# Exploring a nanobody interface with a deer UPAR/Ly6 domain

Our starting design is a nanobody (VHH) directed at a UPAR/Ly6 domain-containing protein from the deer family, Cervidae.

Target sequence: MILLPIVLMTLECFQCYRVNASGVCESRGGTCQTKENQQCFLRKIYEGGKLSYGHQGCSQLCIPMKLFNLNITVEYKCCQDSPLCNKF

Starting nanobody: DVQLQESGGGSVQAGGSLTLSCTASGLSSNFYSMGWYRQAPGKERELIATIYFNGIKQYKDSVQGRFIITRDNTGDNTKSTVTLQMNRLKPEDTAVYYCNTQDLLYFEQTWGQGTRVTVSS

The predicted pose of the binder on its target:
């Protein structure tokens, strides 16, 4: 008899609609649980080279990257290594 | 307000191809992504392809190599058209396909009304 792993790999992530530059959640704070094919994500918005605010949550197809235009940078991070790994 | 206009669905036999199109208008910033979700009967809606304003693309593994997302980067900066070229279609690709836009600065989404794709064996 072969035992198949039946443990669904879910992960608890920070969820915050708006994290201020000091790392405090200002809106819709809490946690989310990853579904199949999701990771924890962290999005940081830099304005003029300074961290301005961010977003945290659970996301499908998360990919680490930086996006630039003029004086705005959006930085994405993805993680799935531990609970609440997407801390600001 | 962002408005989405979808087109291109229909029926095709397995092994065939279809192209879906989606035009977003009223985009408020240059920081957006557009993507395609699909929902088969009795299943949750799943993200299958995303393209970011800078041209970075990502695909769900089950469509990688068969589906191609592209964006028209010409014209008015308040409009964006993306296409999803779907090749080597399989019966399991049968679903309603939804265009989605996401504003990356304000974390807002807009959904299309859905386009049915049927792949017969």

Numbering runs sequentially along each chain, without an antibody scheme. All structures here, and all gains or losses in binding, are computed rather than measured.

The nanobody sits against the target's strands and adjoining loops using all three CDRs. In CDR1, Phe31 rests on the target around Leu67 and Ile72. CDR2 covers the target's Leu61, Ile63, Met65 and Leu67, while CDR3 lies across its Tyr17, Phe41, Arg43 and Ile45. From the framework, Glu44 forms a salt bridge with target Lys35, and Leu47 meets target Gln60 and Leu61.

Each variant is built on and compared with the reference, the best design so far.

## 1. Asparagine in place of Tyr52

The binder's Tyr52, in CDR2, rests against target Met65. The predicted outcome of this replacement is a loss of affinity. No reliable pose emerges, so the reason is an inference: a small polar amide is probably a poor substitute for a ring beside methionine.

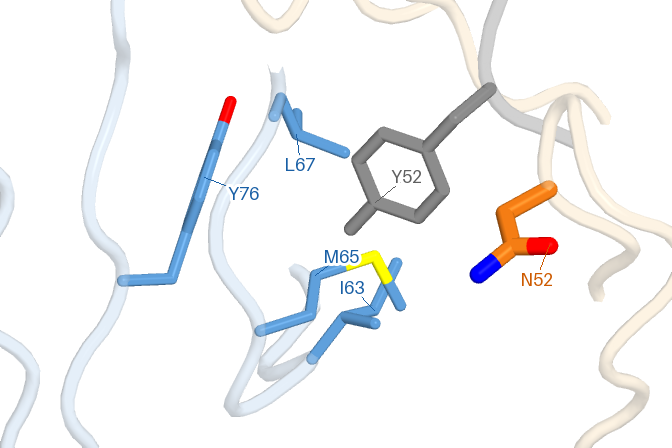
Asparagine in place of Tyr52 near target Ile63, Met65, Leu67 and Tyr76, with the old side chain gray, the new one orange and target residues blue. The close-ups each come from a single predicted structure, whose polar contacts are dashed; the description keeps to bonds found in a majority of the models.

## 2. Glycine in place of Leu105

In CDR3, Leu105 nestles against target Ile45 and Ile72, and its backbone hydrogen-bonds to target Tyr53. This variant's affinity is estimated to be lower than the reference's. Its placement is uncertain, but glycine presumably leaves the two isoleucines uncovered and loosens the loop.

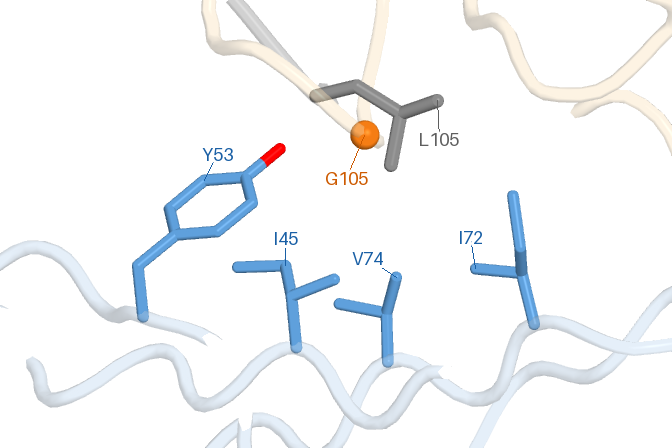
Glycine in place of Leu105, with target Ile45, Tyr53, Ile72 and Val74.

## 3. Aspartate in place of Tyr52

This replacement puts a negative charge where the binder's ring meets target Met65. The reference is expected to remain the better binder. The variant has no dependable pose, and shedding water from a carboxylate is likely costly on this oily surface.

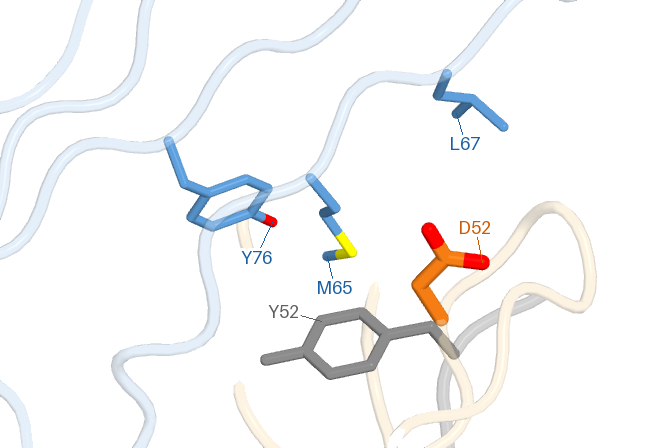
Aspartate in place of Tyr52, with target Met65, Leu67 and Tyr76.

## 4. Proline in place of Tyr52

The tyrosine touching target Met65 now gives way to a compact, rigid residue. The prediction is a drop in affinity, with no trustworthy pose. Proline is nonpolar, but it lacks tyrosine's reach and may distort CDR2.

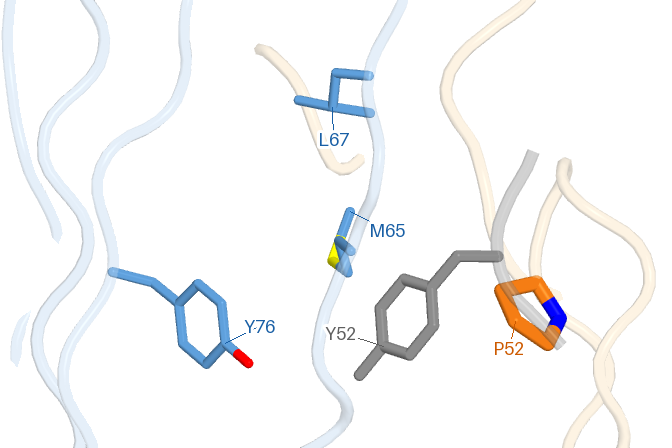
Proline in place of Tyr52, with target Met65, Leu67 and Tyr76.

## 5. Glutamate in place of Leu104

The binder's Leu104 engages the target through a backbone hydrogen bond to Arg43. Estimated affinity stays close to the reference's, and the replacement is not kept.

Glutamate retains that bond, adds a salt bridge to Arg43, and both touches and hydrogen-bonds to target Tyr76. However, the binder's Gln102 loses its bond to Arg43, and its Phe31 loses some packing. The gains and losses may cancel.

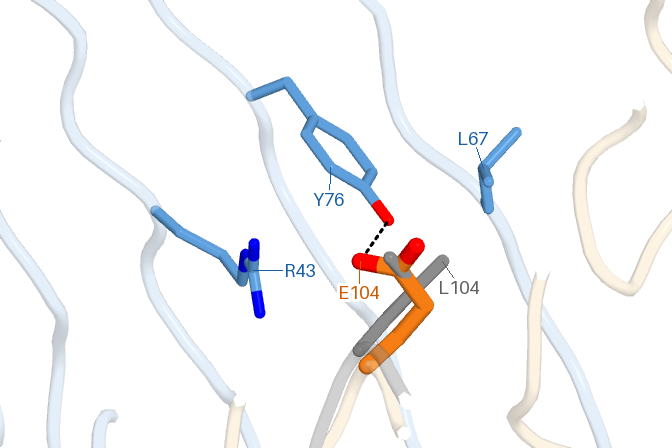
Glutamate in place of Leu104, with target Arg43, Leu67 and Tyr76.

## 6. Phenylalanine in place of Tyr52, threonine in place of Ile56, lysine in place of Gln58

In the reference's CDR2, Tyr52 and Ile56 both touch target Met65. Gln58 lies against target Leu61 and Ile63 and hydrogen-bonds to the Leu61 backbone. The variant is expected to outperform the reference, and all three replacements carry forward.

The pose shifts. Phe52 now meets target Leu61 and Ile63, Thr56 and Lys58 also touch Ile63, and Lys58 hydrogen-bonds to the backbone of target Gln60 and Cys62. The binder's Thr50 picks up target Leu61, although its Phe31 gives up several contacts. CDR2 may fit this hydrophobic stretch better, but no single replacement can take the credit.

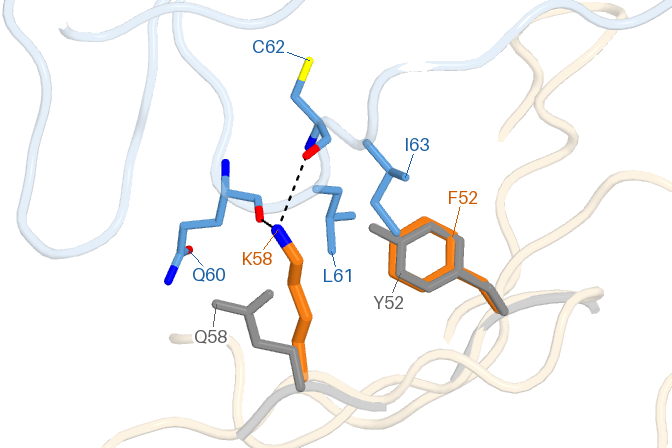
Lysine in place of Gln58 and phenylalanine in place of Tyr52, with target Gln60, Leu61, Cys62 and Ile63 and the old binder overlaid on the new pose.

## 7. Tryptophan in place of Phe107

The reference's Phe107, in CDR3, lies against target Phe41, Arg43 and His55. The predicted outcome is a gain of affinity, making this the new reference.

Tryptophan keeps Phe41 and His55 and reaches target Tyr17 and Gln56, though Arg43 drops from its contacts in this model. The larger ring probably covers this aromatic patch more fully.

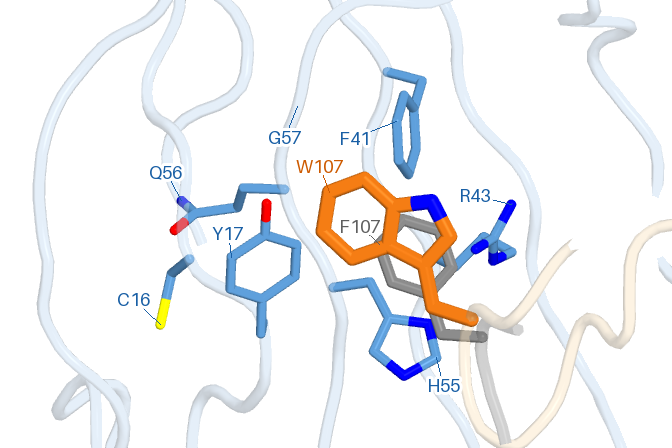
Tryptophan in place of Phe107, with target Tyr17, Phe41, Arg43, His55 and Gln56 and the old binder overlaid on the new pose.

## 8. Asparagine in place of Leu105

The binder's Leu105 still contacts target Ile45 and Ile72, with backbone hydrogen bonds now to Tyr53 and His55. The variant's affinity is estimated to be far below the reference's, and no reliable pose appears. Asparagine is close to leucine in size, which suggests that the site needs hydrophobic character as well as bulk.

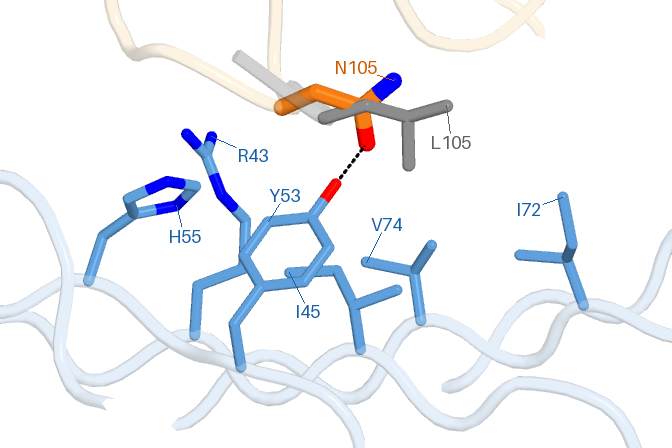
Asparagine in place of Leu105, with target Ile45, Tyr53, His55 and Ile72.

## 9. Aspartate in place of Leu105

This time a carboxylate replaces the leucine that covers target Ile45 and Ile72. The reference is expected to bind far better. The variant's position is unresolved, but isoleucines offer nothing to stabilize a buried charge, which is the likely problem.

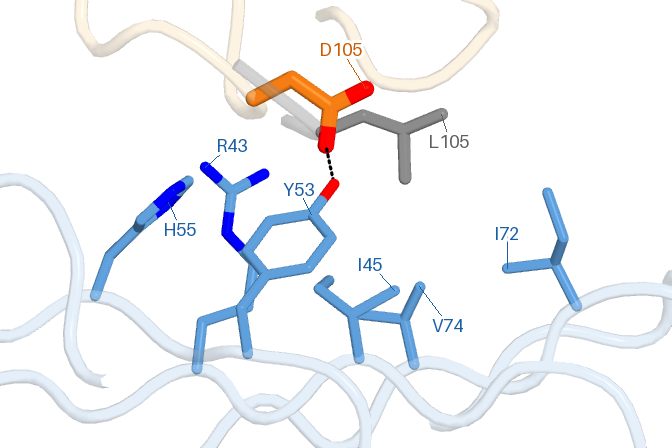
Aspartate in place of Leu105, with target Arg43, Ile45, Tyr53 and Ile72.

## 10. Aspartate in place of Asn54

In CDR2, Asn54 leans on target Leu67. The prediction is a large loss of affinity. Aspartate makes no consistent contact with the target. The two side chains have nearly the same shape, so the negative charge beside a hydrophobic residue is a plausible cause.

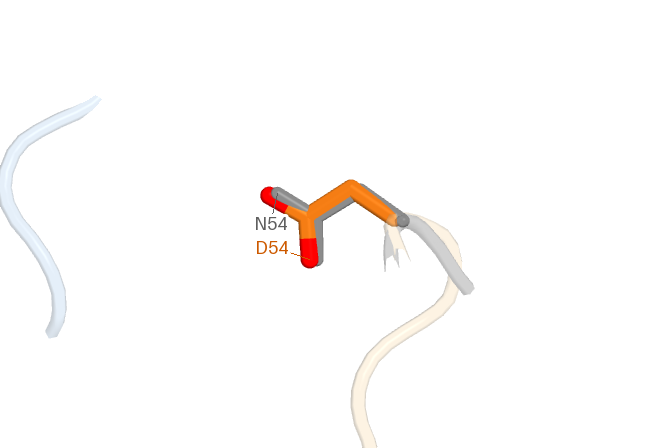
Aspartate in place of Asn54, with the old binder overlaid on the new pose and no target residue near enough to draw.

## 11. Arginine in place of Tyr106

The reference's Tyr106, in CDR3, only grazes target His55. The variant's estimated affinity is higher, and it becomes the reference.

Arginine itself has no lasting target contact. Elsewhere, the binder's Asn30 and Gln102 gain hydrogen bonds to target Asn69 and Arg43, respectively. Its Lys58 takes over contact with target Leu61 from Phe52 but loses the bond to target Gln60. The benefit may be indirect, and the contacts do not clearly explain it.

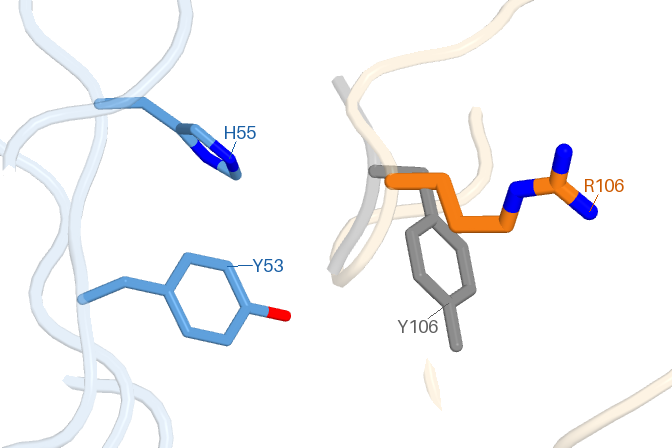
Arginine in place of Tyr106, with target Tyr53 and His55.

## 12. Glutamate in place of Leu105

A longer acid replaces the leucine that touches target Ile45 and Ile72 and bonds through its backbone to Tyr53. The reference is expected to be the better binder by a wide margin.

Glutamate loses those contacts, instead making a backbone hydrogen bond to target Arg43 and a hydrogen bond to Asn69. The binder's Gln102 and Asn30 lose their own bonds to those residues. Rearranged polar contacts apparently cannot pay for the missing hydrophobic packing.

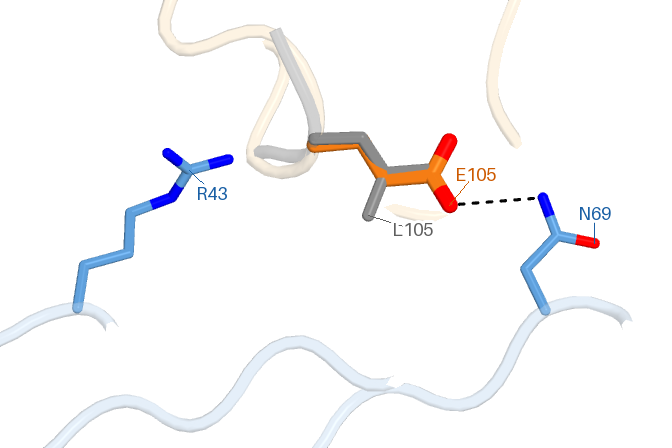
Glutamate in place of Leu105, with target Arg43 and Asn69 and the old binder overlaid on the new pose.

## 13. Arginine in place of Phe52

The reference's Phe52 now sits among target Ile63, Met65 and Tyr76. The predicted outcome is a steep fall in affinity, with no dependable pose. Arginine has length, but its charged tip probably suits this nonpolar cluster poorly.

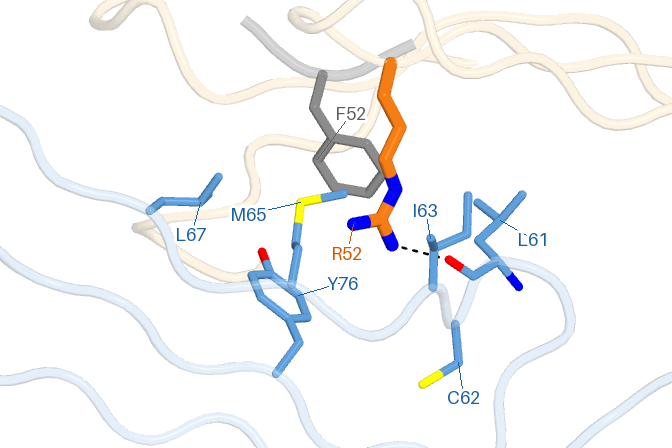
Arginine in place of Phe52, with target Ile63, Met65, Leu67 and Tyr76.

## 14. Tyrosine in place of Leu104

The binder's Leu104 still contributes a backbone hydrogen bond to target Arg43. The variant's affinity is estimated to be lower than the reference's.

Tyrosine keeps the bond and adds packing against target Arg43 and Tyr76. Meanwhile, the binder's Gln102 loses Arg43 and its Phe53 loses target Leu67. The bulky ring may unsettle more than it adds.

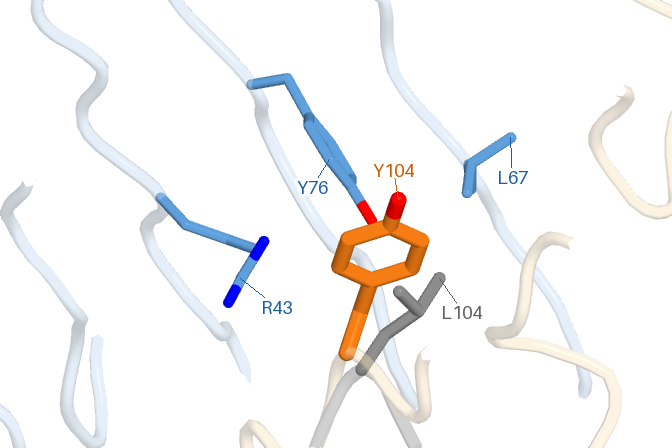
Tyrosine in place of Leu104, with target Arg43, Leu67 and Tyr76.

## 15. Tryptophan in place of Phe53, arginine in place of Gln102, valine in place of Arg106

In the reference, Phe53 touches target Leu67, Gln102 hydrogen-bonds to target Arg43, and Arg106 has no regular partner. The reference is expected to stay ahead.

Trp53 keeps Leu67, Arg102 trades the Arg43 bond for contact with target Leu61, and Val106 just brushes Arg43. The pose shifts, costing CDR1 contacts with target Asn69 and Ile72 and bringing the binder's Glu46 near the like-charged target Glu36. Any of these could contribute, and the three replacements cannot be judged separately.

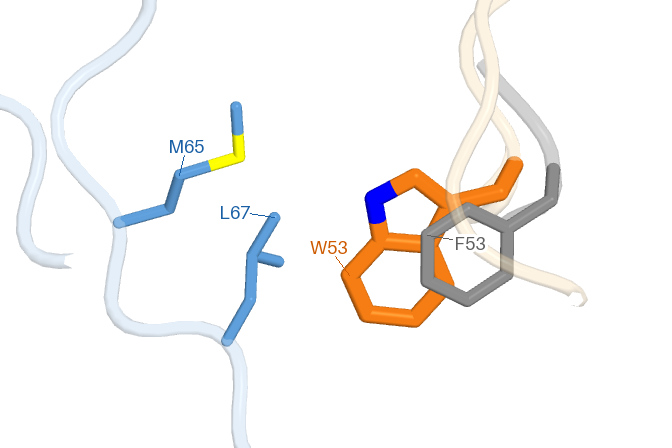
Tryptophan in place of Phe53, with target Met65 and Leu67 and the old binder overlaid on the new pose.

## 16. Proline in place of Leu105

The binder's Leu105 offers a side chain to target Ile45 and Ile72 and a backbone hydrogen bond to Tyr53. The prediction is a large loss of affinity, and the pose is uncertain. Proline is shorter, constrains the loop and lacks a backbone NH, so it may compromise both roles.

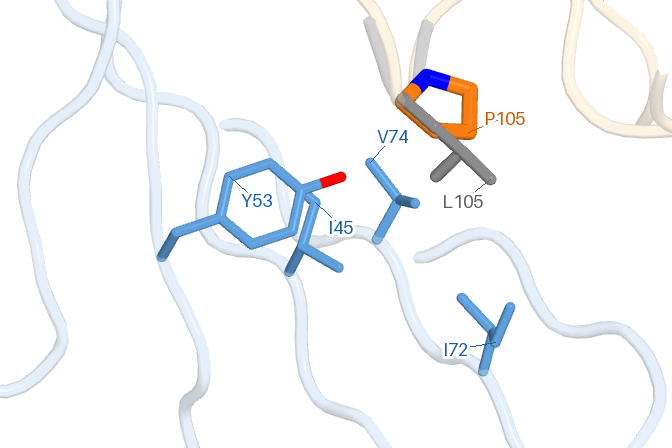
Proline in place of Leu105, with target Ile45, Tyr53, Ile72 and Val74 and the variant overlaid on the earlier pose.

## 17. Leucine in place of Phe52

An aliphatic side chain replaces the ring that spans target Ile63, Met65 and Tyr76. Estimated affinity is below the reference's. Leucine retains only Met65, although the binder's Leu104 gains packing on target Arg43. Hydrophobicity alone seems insufficient without the breadth of a ring.

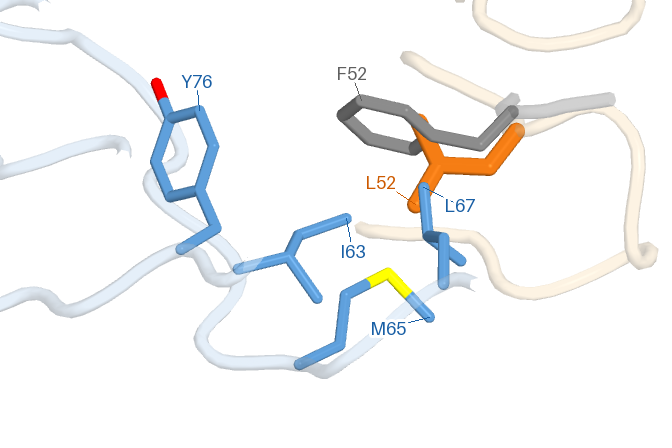
Leucine in place of Phe52, with target Ile63, Met65, Leu67 and Tyr76.

## The resulting design and what this target wants

The best design overall is variant 11, which carries Phe52, Thr56, Lys58, Arg106 and Trp107. It is predicted to bind far better than the starting nanobody, with a confidently modelled interface.

Final nanobody: DVQLQESGGGSVQAGGSLTLSCTASGLSSNFYSMGWYRQAPGKERELIATIFFNGTKKYKDSVQGRFIITRDNTGDNTKSTVTLQMNRLKPEDTAVYYCNTQDLLRWEQTWGQGTRVTVSS

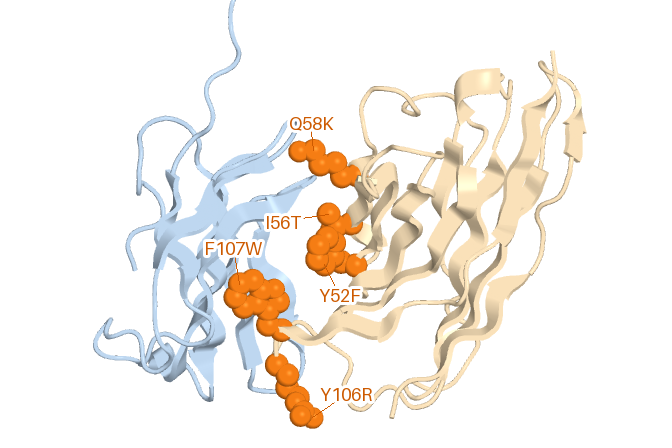
The final complex, with the target pale blue, the binder pale orange and side chains that differ from the start shown as orange spheres.

The predictions favor three hydrophobic anchors on the binder: an aromatic ring at 52 against target Ile63, Met65 and Tyr76; leucine at 105 against target Ile45 and Ile72; and tryptophan at 107 over target Tyr17, Phe41 and His55.

Around these, the binder's Phe31, Phe53 and neutral Asn54 cover target Leu67. Its Thr56 and Lys58, favored as a set with Phe52, meet the target around Ile63. Hydrogen bonds from Gln102 and the backbone at 104 hold target Arg43, while the framework's Glu44 pairs with target Lys35. Position 106 favors arginine over tyrosine without needing a direct contact.

The predictions argue against small or charged residues at 52, and even leucine falls short there. They also disfavor glycine, proline or polar side chains at 105, aspartate at 54 and tyrosine at 104. On this target, added contacts appear to be worth little when they displace existing ones.